Side-chain swaps in a nanobody designed against an Ecp2 domain protein

The target was an Ecp2 effector protein domain-containing protein from Sordariomycetes: MKLSLSTAAGAIFLASQTSAFCFEPEPVKRICYNEAGATPQNISLKEITYVTGYLRFYGSQPGNPQFWSMPLPDADNCAEWQVTTKGSTWVMAKLIGDDAASVTFDDIANTIDGGANATPEKKAAALYGCDINGGQIGVKVNTTDPRYQQAQFKNGTYTNQGIIIKLVRNPGVRNTAVQDRTGCCWIG

The starting binder was a 118-residue nanobody: EVQLVESGGGLVQPGRSLTLSCAASGFDVEDNIMGWYRQAPGKQRELVAAIADDDTNYADSVKGRFTISRDNAKNSIYLQMNSLRPEDTALYYCAALLIGDDSSEFYWGQGTQVTVSS

The site centred on a helical stretch of the target bearing Thr49, Tyr50, Gly53, Tyr54 and Phe57, covered by the binder's Ile33 from CDR1 and Leu97 and Ile99 from CDR3. CDR2 reached the target's Lys86, Trp186 and Ile187, and the framework met its Gln61. Numbering is sequential along each chain and follows no antibody scheme. All structures and binding effects were computed, not measured.

The first variant combined Asp53Tyr, Gly100Leu and Asp102Thr. On the target, Asp53 had formed a salt bridge with Lys86, Gly100 had grazed Lys46 and Thr49, and Asp102 had made a backbone hydrogen bond to Lys123. According to the model, these swaps likely diminished binding greatly. No reliable pose emerged, so the lost salt bridge was only a suspect. The starting design remained the current lead.

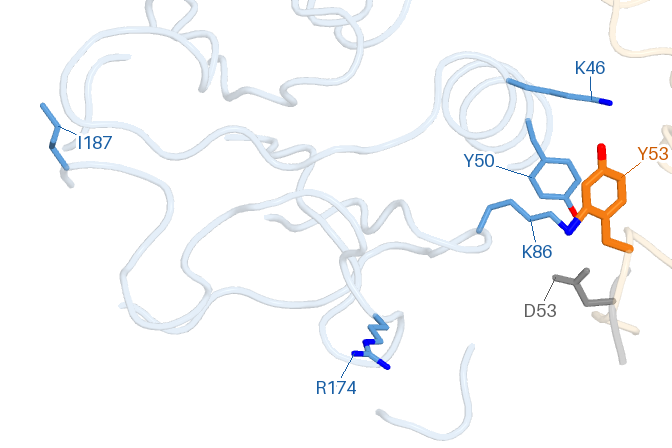
Asp53Tyr near target Tyr50 and Lys86, with the old side chain gray, the new one orange and target residues blue. In every panel, a dashed line is a polar contact in that particular model; the text goes by what most predictions agree on, which may be fewer bonds.

Next came Gly100Tyr, Asp101Ile and Ser103Tyr, all in CDR3. Asp101 had made backbone hydrogen bonds to target Thr49 and Tyr128, while Gly100 and Ser103 had only brushed the helix. The swaps were predicted to strengthen binding greatly, and this variant became the current lead. Ile101 kept those hydrogen bonds and added packing against target Leu45, whereas both tyrosines made only glancing contact. Elsewhere, binder Ala52 left target Ile187. The new hydrophobic contact seemed the likeliest explanation, though this variant alone could not separate the swaps.

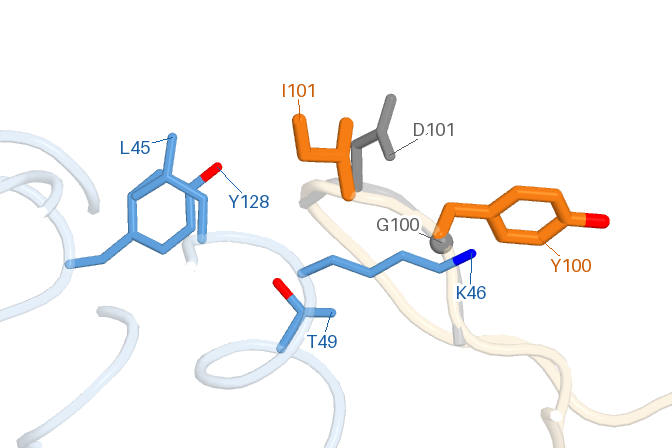
Asp101Ile and Gly100Tyr beside target Leu45, Lys46, Thr49 and Tyr128.

Ile101Val trimmed one carbon from the side chain resting on target Leu45. Afterwards, the modelled binder held on about as tightly as the current lead, which kept isoleucine. Valine preserved both the packing and the backbone bonds, suggesting that a smaller branched hydrophobe sufficed.

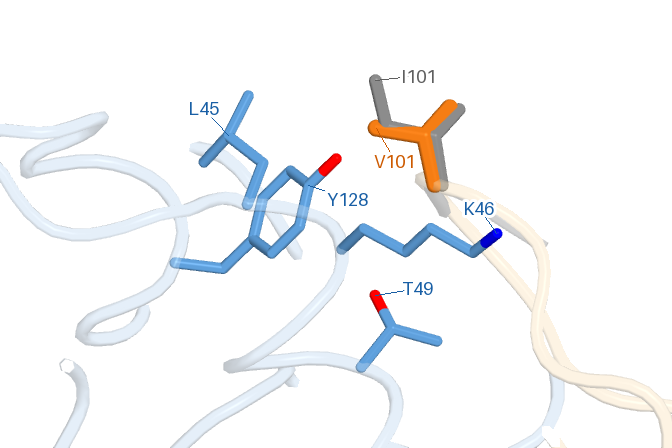
Ile101Val beside target Leu45, Thr49 and Tyr128.

Asp53Tyr was then paired with Leu97His and Tyr100Asn. Asp53 had bridged to target Lys86, Leu97 had lain against target Gly53, and Tyr100 had skimmed the helix. The set was a large predicted loss for binding and was dropped. The binder could not be placed with confidence; removing the charge pair or putting polar histidine on a packing surface might each have hurt.

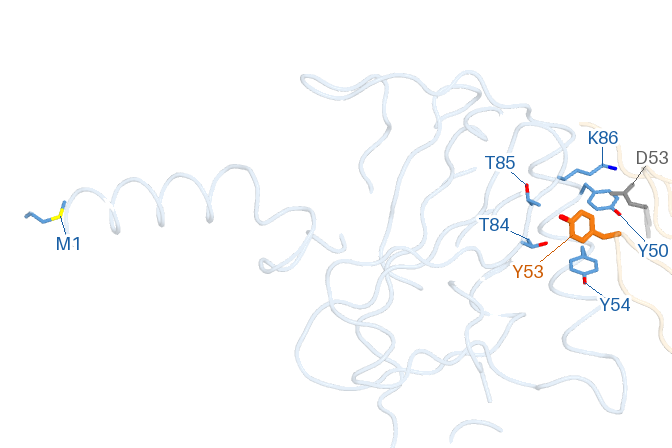
Asp53Tyr among target Tyr50, Tyr54 and Lys86.

Another variant carried Ile33Ala, Asp55Ser and Ile101Phe. In the current lead, Ile33 sat against target Tyr50, Tyr54 and Phe57, and Ile101 against target Leu45. Asp55 touched target Met1 and Lys2, hydrogen bonding to the latter's backbone. By the prediction, these swaps probably left the nanobody binding far less tightly, and none was kept. There was no trustworthy pose, but alanine may have left a gap against the aromatic rings.

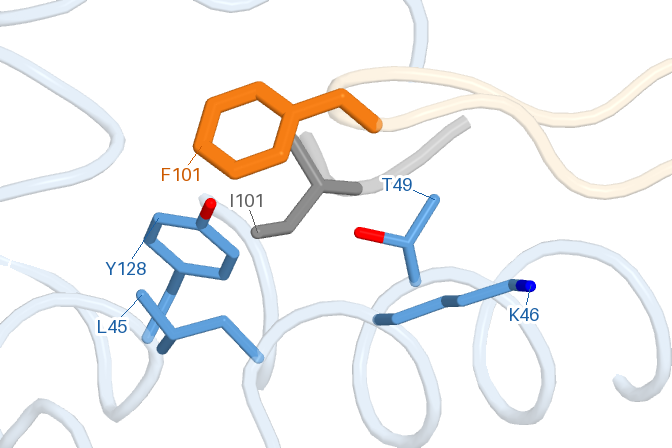
Ile101Phe near target Leu45, Lys46 and Tyr128.

Ile33Phe changed only the residue facing those three target rings. This variant was expected to lose much of its affinity and was set aside. It gave no dependable pose. An aromatic patch does not always welcome another ring, and phenylalanine was plausibly too bulky and rigid for the space isoleucine filled.

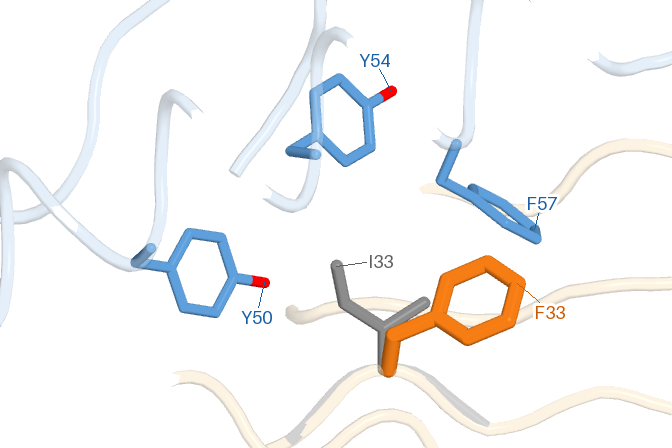
Ile33Phe laid onto the earlier design's pose, with target Tyr50, Tyr54 and Phe57.

Asp55Gln, Ile99Trp and Ile101Leu came together. On the target, Asp55 had contacted the N-terminus, Ile99 had nestled against Thr49 and Tyr50, and Ile101 had met Leu45. From the model's account, the swaps likely reduced binding sharply, so the current lead stood. No clear binding mode was found. Tryptophan crowding the helix was a reasonable guess, without clearing the other two swaps.

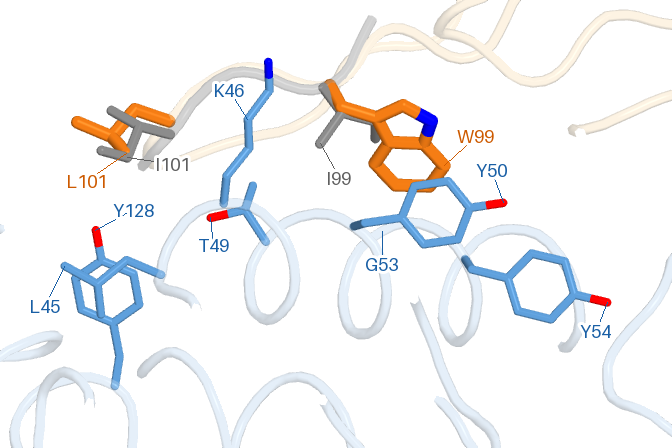
Ile99Trp and Ile101Leu along target Leu45, Thr49, Tyr50 and Tyr128.

Ile101Asp returned the starting residue to the position touching target Leu45. This greatly weakened predicted binding, and isoleucine stayed. Aspartate retained the backbone bonds to target Thr49 and Tyr128 but lost the Leu45 packing. Because binder Tyr100 and Tyr103 were still present, this isolated position 101. Together with the valine result, it argued that a hydrophobic side chain suited the target's leucine much better than a carboxylate, which is costly to strip of water.

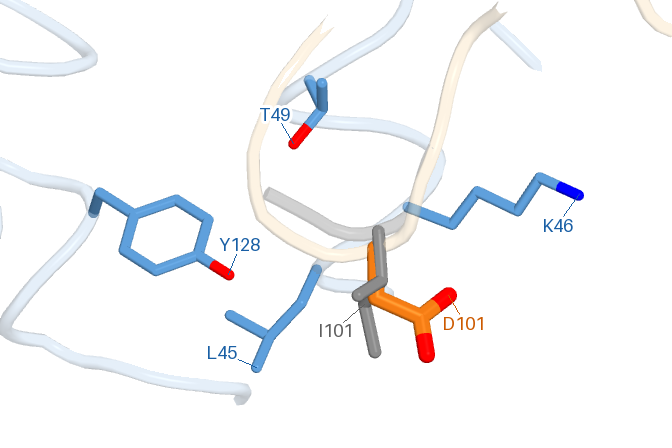
Ile101Asp beside target Leu45, Thr49 and Tyr128.

Ile33Arg, Leu97Ile and Ile99Asp altered the residues covering, respectively, the target's aromatic patch, its Gly53, and its Thr49 and Tyr50. With these swaps, the binder was computed to hold on far more loosely than the current lead, which was retained. The pose was uncertain, but placing two charges in a largely nonpolar contact was a likely cause.

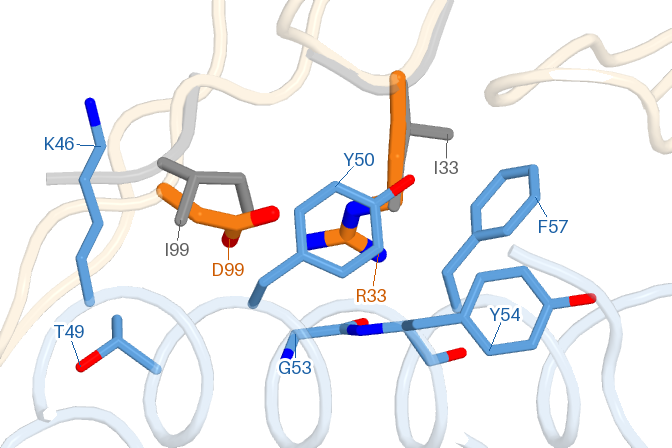
Ile33Arg and Ile99Asp laid onto the earlier design's pose, with target Thr49, Tyr50, Tyr54 and Phe57.

Ala52Leu, Asp53Arg and Leu97Phe replaced residues that had met target Tyr54, Lys86 and Gly53, in that order. The combination was a heavy loss for modelled binding and was discarded. With no credible pose to inspect, the candidates included repulsion between arginine and the target lysine, and excess bulk at either packing position.

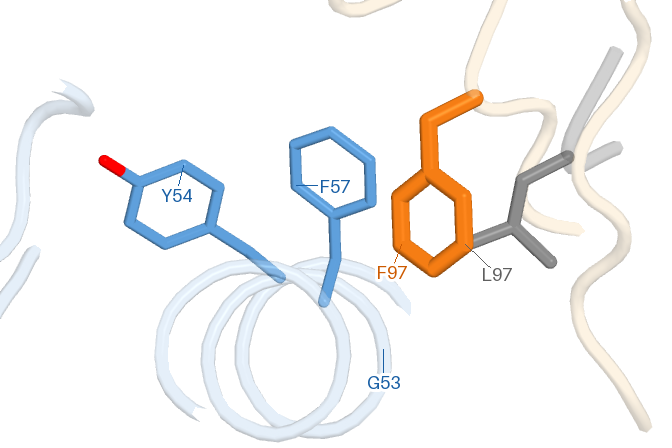
Leu97Phe opposite target Gly53, Tyr54 and Phe57.

Asp53Lys, on its own, reversed the charge of the residue paired with target Lys86. In the model, it probably left the nanobody binding much less tightly, so aspartate was kept. Lys53 only grazed target Tyr50 and Lys86, and binder Ile33 lost contact with target Phe57. Trading a salt bridge for neighbouring like charges was the natural explanation, consistent with the poor showing of every earlier variant lacking Asp53.

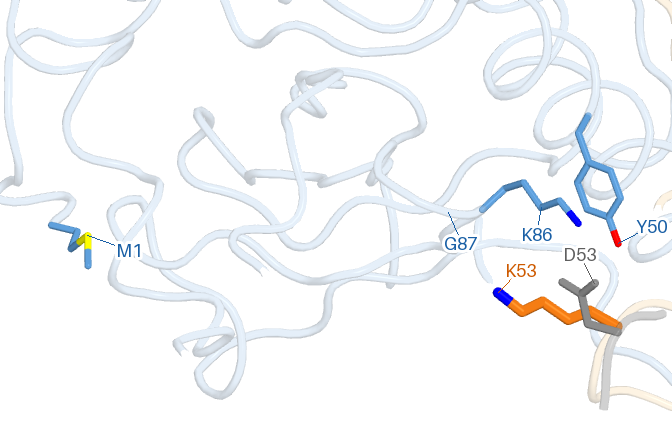
Asp53Lys near target Tyr50, Lys86 and Gly87.

Thr56Ile, Asn57Tyr and Ser104Thr changed the rim of the interface. Thr56 had had no stable contact, Asn57 had brushed target Gln61 and Asn64, and Ser104 had brushed target Thr49 and Gly53. The variant was predicted to gain affinity and became the current lead. Tyr57 packed against target Gln61, while Ile56 stayed unengaged and Thr104 just reached target Thr49. Binder Asp55 gained a hydrogen bond to target Tyr54, although Ile33 slipped off target Phe57. The tyrosine's broad face against the target loop may have helped, but its share was not isolated.

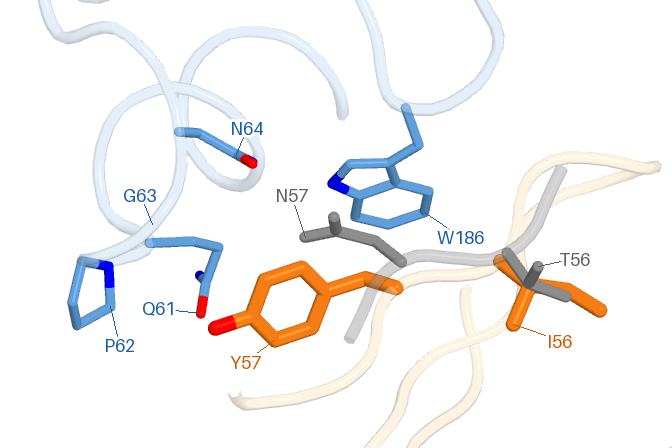
Asn57Tyr and Thr56Ile near target Gln61, Pro62, Asn64 and Trp186.

Asp53Tyr appeared again, with Ile99Leu and Tyr103Asn. On the target, Asp53 had paired with Lys86, Ile99 had covered Thr49 and Tyr50, and Tyr103 had skimmed Thr49. Going by the model, the swaps likely diminished binding severely, and they were not adopted. No convincing pose resulted. The missing salt bridge could have accounted for this, leaving leucine at 99 an open question.

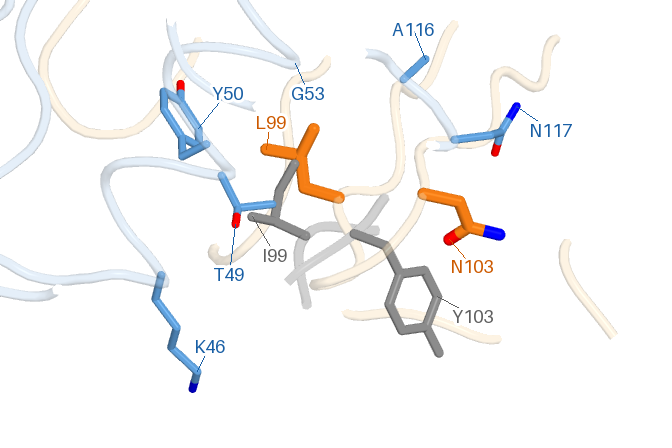
Ile99Leu and Tyr103Asn with target Lys46, Thr49, Tyr50 and Gly53.

Ile33Leu, Asp55Ile and Ile56Leu followed. Ile33 had rested on target Tyr50 and Tyr54, Asp55 had hydrogen bonded to that same Tyr54, and Ile56 had lacked a steady partner. The swaps weakened computed binding substantially, leaving the current lead in place. Leu33 reached all three target rings and Leu56 met target Tyr54 and Phe57, yet Ile55 made no lasting contact and binder Ala52 came off Tyr54. The added hydrophobic contacts apparently did not compensate for the lost hydrogen bond and altered CDR2 packing.

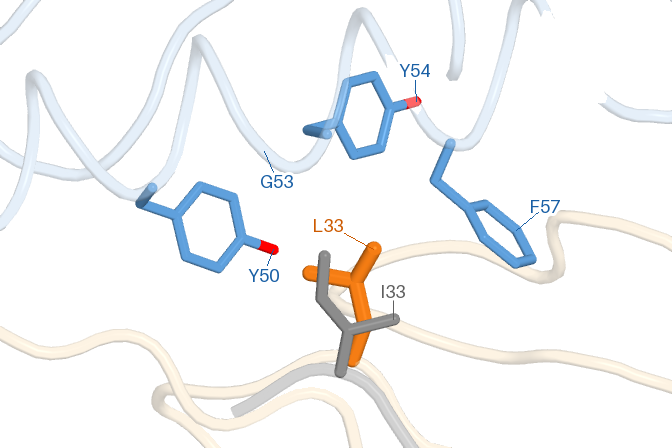
Ile33Leu facing target Tyr50, Tyr54 and Phe57.

Leu98Val shortened a CDR3 residue with no consistent target contact. After this swap, the binder was predicted to hold on more tightly than the current lead, and valine was carried forward. Val98 had no steady contact either, but binder Ile33 regained target Phe57. The effect was presumably indirect, perhaps through the way the binder's loops sat against each other.

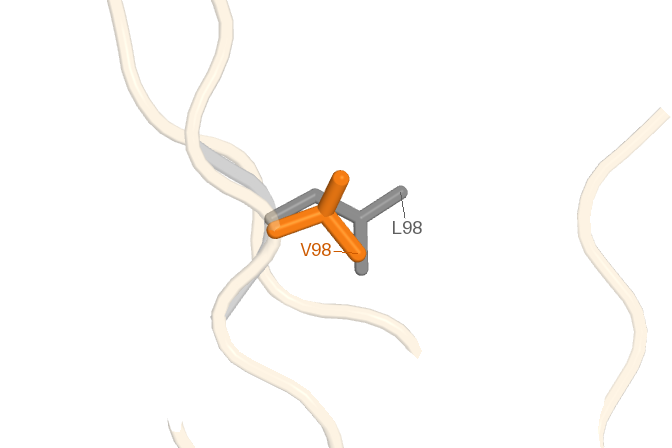
Leu98Val, with no target residue close enough to be drawn.

That variant was the best overall, with a confidently modelled interface and far better predicted binding than the start. It carried Thr56Ile, Asn57Tyr, Leu98Val, Gly100Tyr, Asp101Ile, Ser103Tyr and Ser104Thr.

Its sequence was: EVQLVESGGGLVQPGRSLTLSCAASGFDVEDNIMGWYRQAPGKQRELVAAIADDDIYYADSVKGRFTISRDNAKNSIYLQMNSLRPEDTALYYCAALVIYIDYTEFYWGQGTQVTVSS

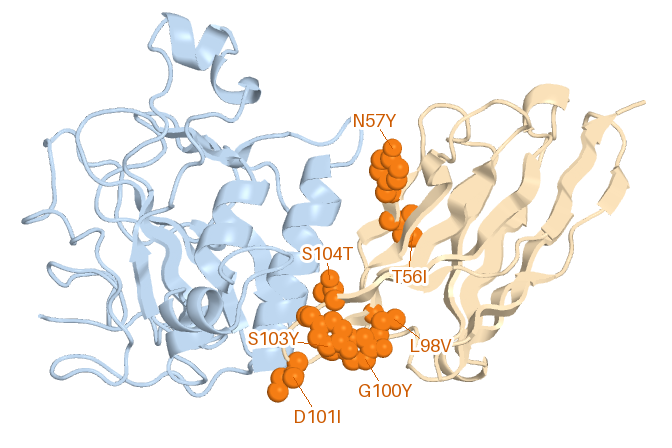
The whole final complex, with the target pale blue, the binder pale orange and side chains differing from the start as orange spheres.

The predictions favored a binder that laid modest aliphatic side chains along the target helix: Ile33 on the target's Tyr50, Tyr54 and Phe57, Ala52 on its Tyr54, Leu97 over its Gly53, Ile99 on its Thr49 and Tyr50, and isoleucine or valine at 101 against its Leu45. Around these, they favored Asp53 paired with target Lys86, Asp55 hydrogen bonded to target Tyr54 and the Lys2 backbone, and Tyr57 against target Gln61 and bonded to the Pro62 backbone. Binder positions 101 and 102 added backbone bonds to target Thr49, Tyr128 and Lys123, and valine was preferred to leucine at 98.

Single swaps supported the preferences at 33, 53, 98 and 101, while the rest depended on contacts and combined swaps. The predictions most clearly disfavored phenylalanine at 33, lysine at 53 and aspartate at 101. More tentatively, they argued against giving up either aspartate at 53 or 55, and against adding charge or large rings where the binder lay closest to the helix.